Nanobody variants against a Gemmatimonadota restriction endonuclease domain-containing protein

The target is a restriction endonuclease domain-containing protein from unclassified Gemmatimonadota.

Target sequence: MAGMRWARLQEDVDCKLRRGAWYRVTHVAGLEAIVDVNRRPLAVPSYVIEIVSTPPHTWTVVPQRHGGARLAAELGPRYGVCPSCRHRARLEERARAMTCTRCKGRFDIAWDEDYLGDG

Starting nanobody, numbered sequentially along the chain: DVQLVESGGGLVQAGGSLRLSCAASGFTIRDYEVYWGRQAPGKGREWVSGISSRDDNKAYASSVKGRFTISRDNAKNTLYLQMNNLKPEDTALYYCAKEDEETDDDAYWGQGTQVTVSS

Predicted starting complex, target first:
Amino acid sequence: MAGMRWARLQEDVDCKLRRGAWYRVTHVAGLEAIVDVNRRPLAVPSYVIEIVSTPPHTWTVVPQRHGGARLAAELGPRYGVCPSCRHRARLEERARAMTCTRCKGRFDIAWDEDYLGDG
Amino acid sequence: DVQLVESGGGLVQAGGSLRLSCAASGFTIRDYEVYWGRQAPGKGREWVSGISSRDDNKAYASSVKGRFTISRDNAKNTLYLQMNNLKPEDTALYYCAKEDEETDDDAYWGQGTQVTVSS
């Protein structure tokens, strides 16, 4: 059984991982997982990520808490992160799905997920 | 290799204008968010202005809005900052930056070009 897995941050912490982005998981060992970032292995604590075994196929809706003036000005109070290429994009407010301008994939938008919550 | 080379800085009297250029190599400037930042003596880095990938959505820090204009020339792979009505407070090392496409953690930075505004 082929066991490809993907990881996304589930805690609002500062680390190398982009909030809302999915990364390939190459190994899980105890309190750490190894994910592929920029074609390099990166060890992250298991508690900060959620891992799935189904390929991600929806835009993550990310609340704007840590992006500072730059991301807020460019993308608004919430933005989408492409499940395929990790591109950040402005959300089309009434759209069910959106085409990524970087990778050209079309994915539904996870409006109801409440990713990283309001707190 | 990603490289960003700024030019166009110099000494200018208050009320004057300068146009900064940032020649990019190793990536296609249209496909990424790129921005200008500045660092005044003894202070931290301050984001100044950004332009989004492909759709040319432009944003400005409140301290420069109405005076500075960001643009890019995709044919020349170059980012510009037109600075009008310069003030002594605008004195800083100005640098351009490209987002890291996979992380929240890093941007690629140029070495910067000095702008000095005399009263």
């Amino acid at each position: 059984m082929a066991g490809m897995r993907w990881a996304r941050l589930q805690e609002d912490v500062d680390c190398k991982l982009r909030r809302g982005a999915w990364y390939r998981v190459t190994h899980v060992a105890g309190l750490e997982a190894i994910v592929d970032v920029n074609r390099r292995p990166l060890a992250v604590p298991s508690y900060v990520i959620e891992i799935v075994s189904t390929p991600p196929h929806t835009w993550t809706v990310v609340p704007q808490r840590h992006g500072g003036a730059r991301l807020a000005a460019e993308l608004g109070p919430r933005y989408g992160v492409c499940p395929s290429c990790r591109h950040r994009a402005r959300l089309e407010e009434r759209a069910r799905a959106m085409t990524c301008t970087r990778c050209k994939g079309r994915f539904d938008i996870a409006w109801d997920e409440d990713y990283l919550g309001d707190g | 290799d990603v490289q960003l080379v700024e030019s166009g800085g110099g000494l200018v009297q208050a009320g004057g204008s300068l146009r900064l250029s940032c020649a990019a190599s190793g990536f296609t400037i249209r496909d990424y968010e790129v921005y200008w930042g500045r660092q005044a003596p003894g202070k931290g880095r301050e984001w100044v202005s950004g332009i989004s990938s492909r759709d040319d959505n432009k944003a400005y820090a409140s301290s420069v809005k109405g005076r500075f204009t960001i643009s890019r020339d995709n044919a020349k792979n170059t980012l510009y900052l037109q600075m009008n009505n310069l003030k002594p407070e605008d004195t800083a090392l100005y640098y351009c930056a490209k987002e890291d496409e996979e992380t929240d953690d890093d941007a690629y930075w140029g070495q910067g070009t000095q702008v000095t505004v005399s009263s």

All structures and binding outcomes here are predicted from models of the complex, and none is measured.

The first variant combines Gly50Glu in CDR2 with Asp100Leu and Asp106Lys in CDR3, and it comes out behind the starting design in the prediction. Originally, the Asp100 backbone hydrogen-bonds to target Arg18, Asp106 forms a salt bridge with target Lys16, and Gly50 just grazes target Glu74. The variant cannot be placed reliably, but Lys106 and Glu50 could each face a like charge. The starting design remains the incumbent, the best design so far.

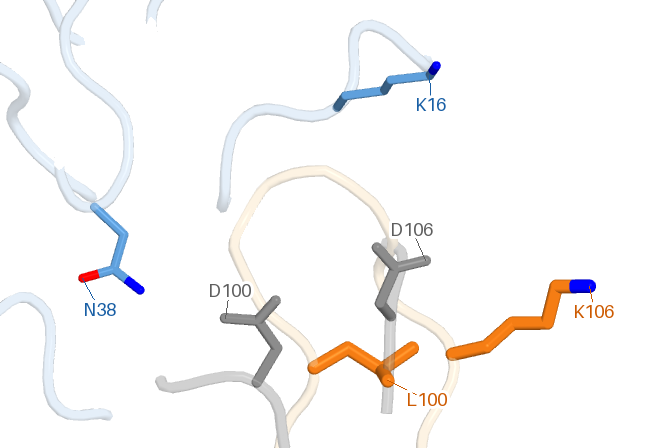
Asp100Leu and Asp106Lys, with old side chains in gray, new ones in orange, and target Lys16 and Asn38 in blue. Throughout, dashed lines are the polar contacts of just the one model drawn; only those that persist from model to model count as bonds in the text.

With Glu33Thr in CDR1 and Glu101Arg and Asp104Met in CDR3, the modelled interface deteriorates sharply. In the incumbent, Glu33 pairs with target Arg70, Asp104 pairs with target Arg19 and Arg88, and the Glu101 backbone bonds to target Arg18. The new contacts are uncertain, though stripping acids and adding an arginine plausibly suits this basic surface poorly.

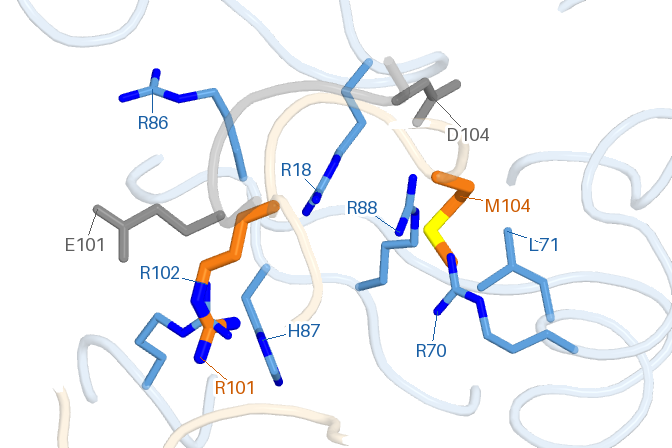
Asp104Met and Glu101Arg overlaid on the incumbent's pose, with target Arg18, Arg70, Arg86, Arg88 and Arg102.

Glu33Ile and Tyr35Arg, both in CDR1, together come out ahead in the prediction. Position 33 gives up its salt bridge to target Arg70, but it no longer holds an acid near target Glu74 and gains a hydrophobic contact with target Leu75. Arg35 lies against target Arg70 as the tyrosine did and adds a salt bridge to Glu74, despite the nearby positive charges of target Arg70 and Arg88. Elsewhere, binder Trp47 leaves target Ala69 and hydrogen-bonds to Glu74, binder Asn57 meets target Arg90, and binder Asp106 pairs with Arg70. The edits appear to complement an acidic spot in a largely basic site, and both carry forward.

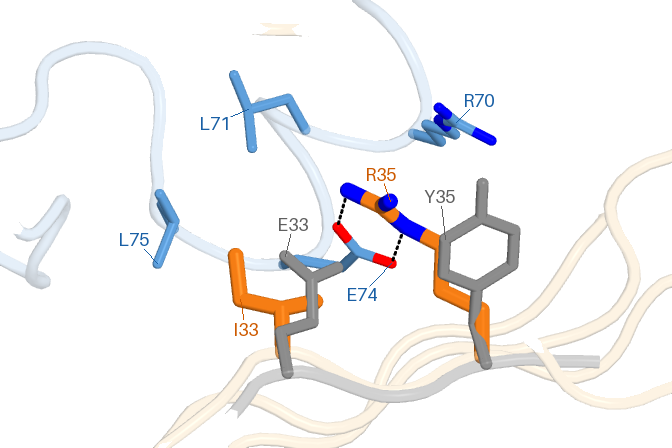
Tyr35Arg and Glu33Ile, with target Arg70, Leu71, Glu74 and Leu75.

A variant carrying Ile33Val, Asp104Asn and Asp106Glu falls far behind the new incumbent in the prediction. Valine shortens the side chain that touches target Leu75, and glutamate lengthens the one paired with target Arg70. Asparagine removes the charge with which Asp104 engages target Arg18, Arg19 and Arg88. That loss is a likely cause, but the variant has no dependable pose to confirm it.

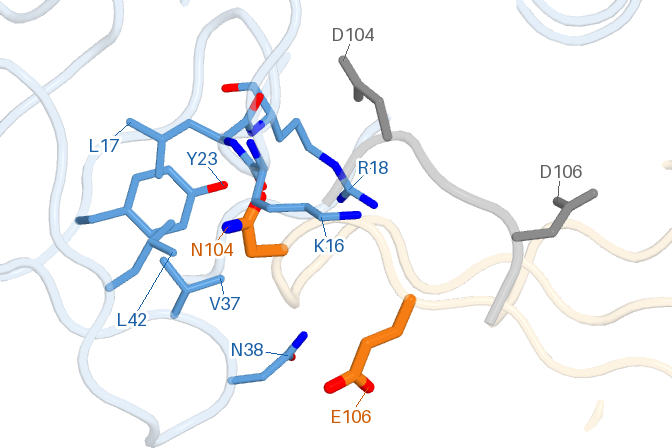
Asp104Asn and Asp106Glu overlaid on the incumbent's pose, with target Lys16, Leu17, Arg18 and Tyr23.

When Arg54Gly and Asn57Tyr in CDR2 accompany Glu101Asp in CDR3, the modelled interface improves. Gly54 drops a contact with target Thr101 but also removes a positive charge near target Lys104. Tyr57 rests against target Arg90 as the asparagine did, offering an aromatic ring while giving up hydrogen bonds to the backbone of target Ala73 and Glu74. Asp101 keeps the backbone bond to target Arg18 and trades a salt bridge with target Arg102 for a backbone hydrogen bond. Binder Trp47 also settles against Glu74. Relief of charge repulsion may contribute, though no edit is isolated. All three enter the incumbent.

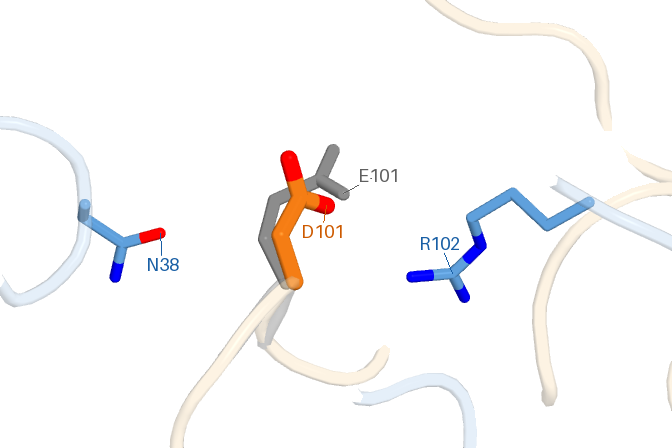
Glu101Asp, with target Asn38 and Arg102.

Tyr57Pro and Glu99Tyr make the modelled interface deteriorate greatly. They remove the ring lying against target Arg90 and a CDR3 acid that forms salt bridges with target Arg18, Arg88 and Arg102. No trustworthy arrangement emerges for the variant. Tyrosine cannot balance those arginines' charge and proline may distort CDR2, so either could be responsible.

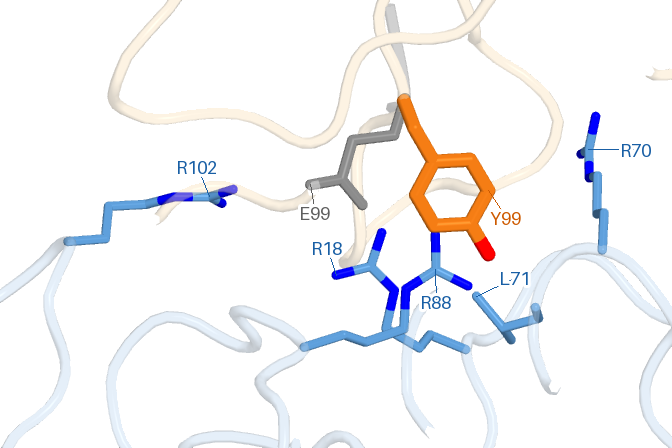
Glu99Tyr overlaid on the incumbent's pose, with target Arg18, Arg70, Arg88 and Arg102.

Arg35Tyr and Asp101Glu restore two starting residues, and the variant comes out far behind in the prediction. Tyr35 still touches target Arg70 but loses the close contact and salt bridge with target Glu74. Glu101 retains the backbone bond to target Arg102 and loses the one to target Arg18. The missing Glu74 pairing looks like the larger chemical change, although both edits may matter.

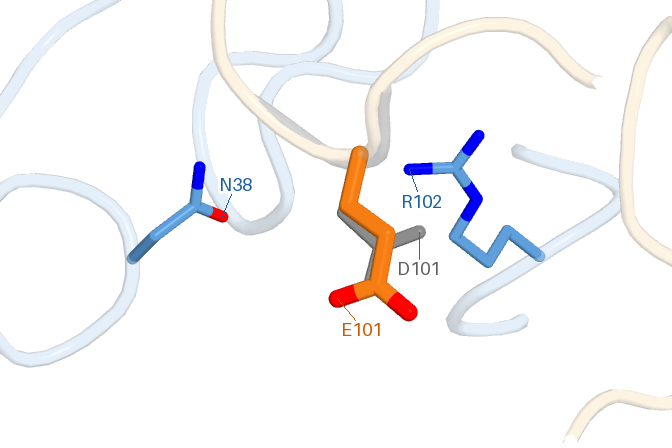
Asp101Glu, with target Asn38 and Arg102.

Pairing Ser53Asn in CDR2 with Thr103Val in CDR3 puts the design behind in the prediction. Asn53 preserves the serine's hydrogen bond to target His87 and adds side-chain contact with it. Val103, like the threonine, touches target Lys16 and bonds to target Arg18 through its backbone. These local contacts do not explain the decline, though binder Glu99 does lose its salt bridge to Arg18.

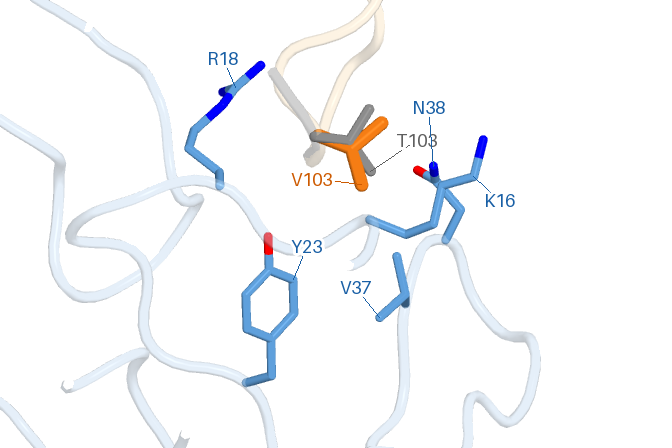
Thr103Val, with target Lys16, Arg18, Tyr23, Val37 and Asn38.

Under Ile33Arg, Arg35Tyr and Glu102Phe, the modelled interface deteriorates severely. Arg33 keeps contact with target Leu75, pairs with target Glu74 and bonds to the backbone of target Arg88, while Tyr35 touches only target Arg70. In CDR3, Phe102 stays against target Asn38 and Arg86 but loses the hydrogen bond to the former and the salt bridge to the latter. Binder Asp100 and Asp101 also lose hydrogen bonds, although Asp101 gains a salt bridge to target Arg102. Reaching Glu74 from position 33 is apparently not enough to offset these changes.

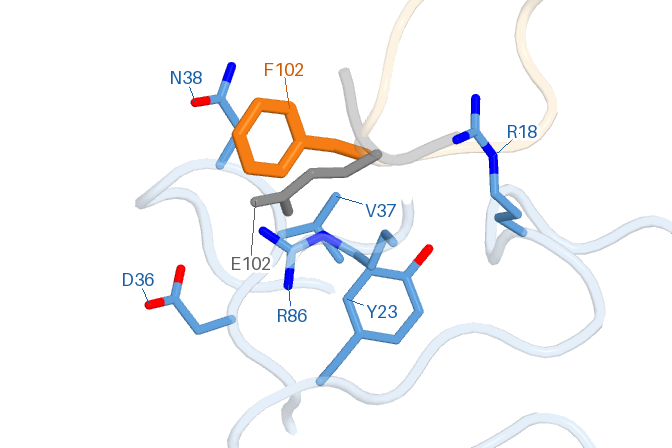
Glu102Phe, with target Arg18, Tyr23, Asn38 and Arg86.

The reversions Arg35Tyr, Tyr57Asn and Asp101Glu land far behind the incumbent in the prediction. They replace the arginine paired with target Glu74, the ring against target Arg90, and the aspartate whose backbone bonds to target Arg18 and Arg102. The model is too uncertain to assign new contacts, but the result agrees with the earlier reversion of positions 35 and 101.

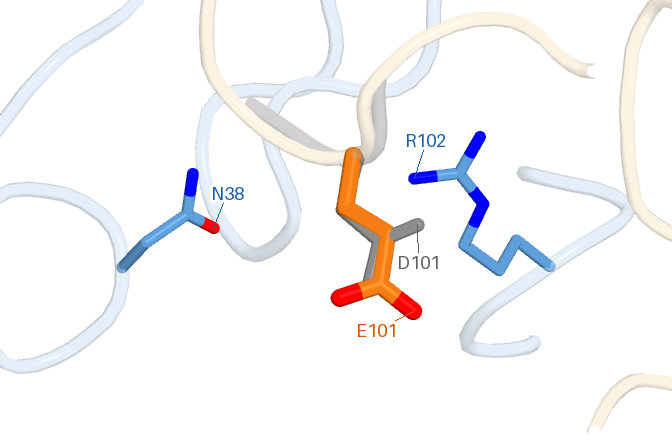
The Asp101Glu edit, shown with target Asn38 and Arg102.

Ile33Arg, Glu102Asp and Ala107Asp leave the design about level with the incumbent in the prediction. Arg33 exchanges contact with target Leu75 for a hydrogen bond to the backbone of target Arg88. Asp102 reproduces the glutamate's interactions with target Tyr23, Asn38 and Arg86, suggesting that a shorter acid suffices, and position 107 in CDR3 still has no stable partner. Binder Glu99 and Asp101 lose links to target Arg18, and Thr103 loses its contact with target Lys16. The edits are not kept.

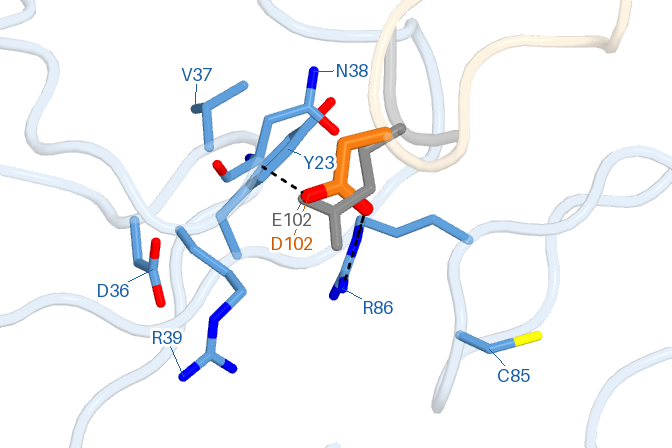
Glu102Asp, with target Tyr23, Asn38, Cys85 and Arg86.

For Arg35Tyr, Glu102Asp and Asp105Gly, the modelled interface deteriorates steeply. Position 102 remains acidic, but the variant loses the side chains that pair with target Glu74, from position 35, and with target Lys16, from position 105 in CDR3. Its placement is unresolved, so suspicion falls on Arg35Tyr mainly because other variants carrying that edit fare similarly.

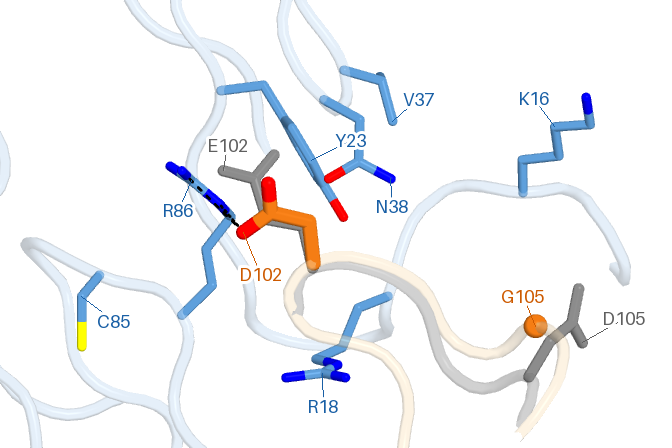
Glu102Asp and Asp105Gly, with target Lys16, Arg18, Tyr23, Asn38 and Arg86.

Glu102Asp, Asp105Gly and Ala107Asp, all in CDR3, come out ahead in the prediction. Asp102 retains the salt bridge to target Arg86 and the backbone bond to target Tyr23, while letting go of target Asn38. Gly105 gives up target Lys16, and Asp107 forms a salt bridge with target Arg70 that alanine could not make. Binder Glu99, Asp100 and Thr103 lose contacts with target Arg18, Asn38 and Lys16, respectively. Glycine may let the loop bring Asp107 to Arg70, since that aspartate has no partner in the earlier variant with Arg33 and Asp105. This design becomes the incumbent.

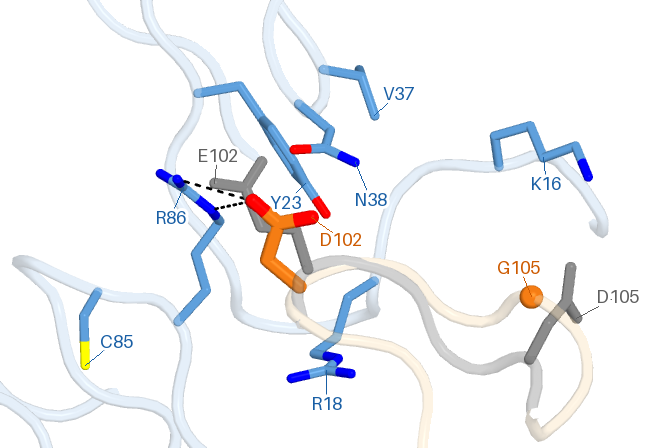
Glu102Asp and Asp105Gly, shown with target Lys16, Tyr23, Val37, Asn38 and Arg86.

With Val34Thr and Arg35Tyr in CDR1, the variant comes out far behind in the prediction. Neither valine nor threonine at position 34 makes lasting contact with the target. Tyr35 again keeps target Arg70 and loses target Glu74. This points most directly to the value of the Arg35 salt bridge, although Thr34 could affect the nanobody's own structure.

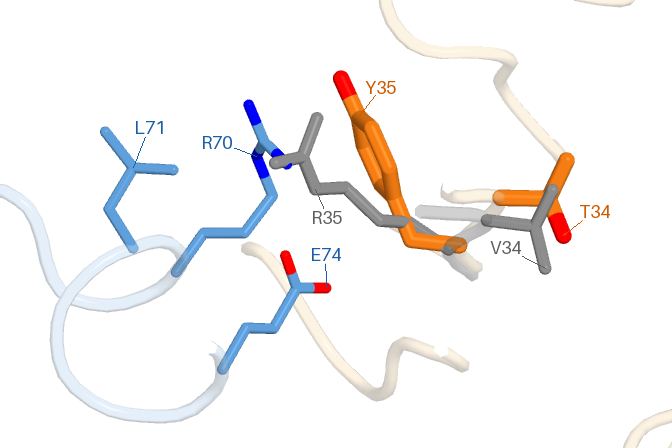
Arg35Tyr and Val34Thr, with target Arg70, Leu71 and Glu74.

After Ile33Arg, Asp56Gly and Asp101Glu, the modelled interface deteriorates. Arg33 keeps contact with target Leu75 and touches target Glu74 without forming a salt bridge, while position 56 in CDR2 has no consistent partner either way. Glu101 adds a backbone bond to target Arg18, and binder Asp102 gains contact with target Asn38. These gains may be outweighed by the loss of binder Trp47's hydrogen bond to Glu74 and binder Glu99's salt bridge to target Arg102.

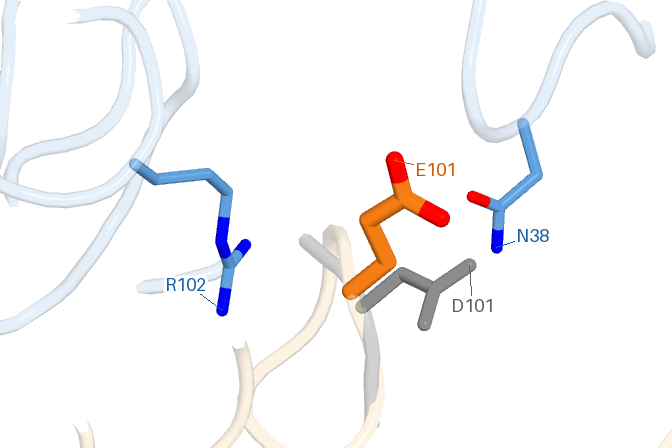
Asp101Glu, drawn with target Asn38 and Arg102.

Ile33Phe, Tyr57Asn and Asp104Tyr put the variant far behind in the prediction. In the incumbent, Ile33 meets target Leu75, Tyr57 meets target Arg90, and Asp104 is paired with target Arg18, Arg19 and Arg88 while also bonding to the target's backbone. The variant yields no reliable geometry. A bulky, neutral ring probably fits poorly among those arginines, though the other edits may contribute.

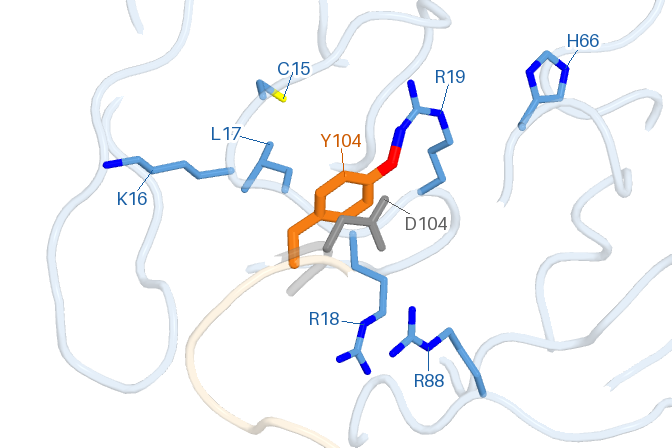
Asp104Tyr overlaid on the incumbent's pose, with target Lys16, Leu17, Arg18, Arg19 and Arg88.

The best design overall carries Glu33Ile, Tyr35Arg, Arg54Gly, Asn57Tyr, Glu101Asp, Glu102Asp, Asp105Gly and Ala107Asp. It comes out far ahead of the starting design in the prediction, and its interface is modelled with moderate confidence.

Final sequence: DVQLVESGGGLVQAGGSLRLSCAASGFTIRDYIVRWGRQAPGKGREWVSGISSGDDYKAYASSVKGRFTISRDNAKNTLYLQMNNLKPEDTALYYCAKEDDDTDGDDYWGQGTQVTVSS

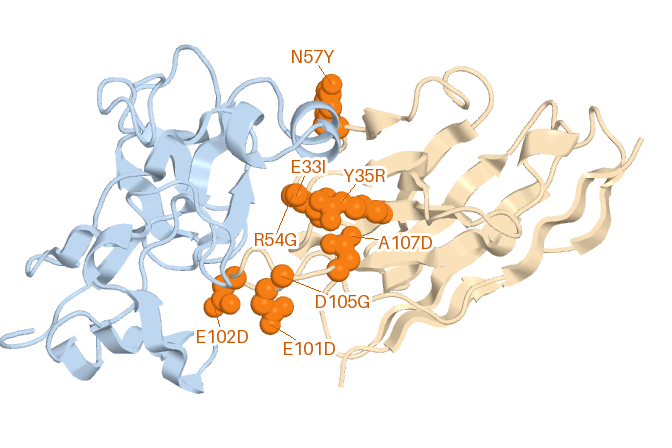
The final complex, with the target in pale blue, the binder in pale orange, and side chains that differ from the start as orange spheres.

Against this target, the predictions favor a CDR3 with acids placed to meet arginines. Binder Asp104 faces target Arg18, Arg19 and Arg88, Glu99 faces target Arg88 and Arg102, and Asp107 faces target Arg70. Either acid at position 102 can pair with target Arg86. Binder positions 100, 101 and 103 contribute backbone hydrogen bonds, and the acid at 105 can give way to glycine in the final combination.

Around target Glu74 and Leu75, the predictions favor arginine at binder position 35, a hydrophobic isoleucine at 33, and the framework Trp47 as a hydrogen-bond donor. The preferred CDR2 has Ser53 bonding to target His87, glycine at 54, and Tyr57 against target Arg90.

The changes to avoid are returning position 35 to tyrosine and putting neutral residues at 99, 102 or 104, since every variant that does so falls far behind in the prediction. Arginine at 33 brings no predicted gain in any combination tried. Because the edits always come in groups, these preferences are inferences, best supported at positions 35 and 104.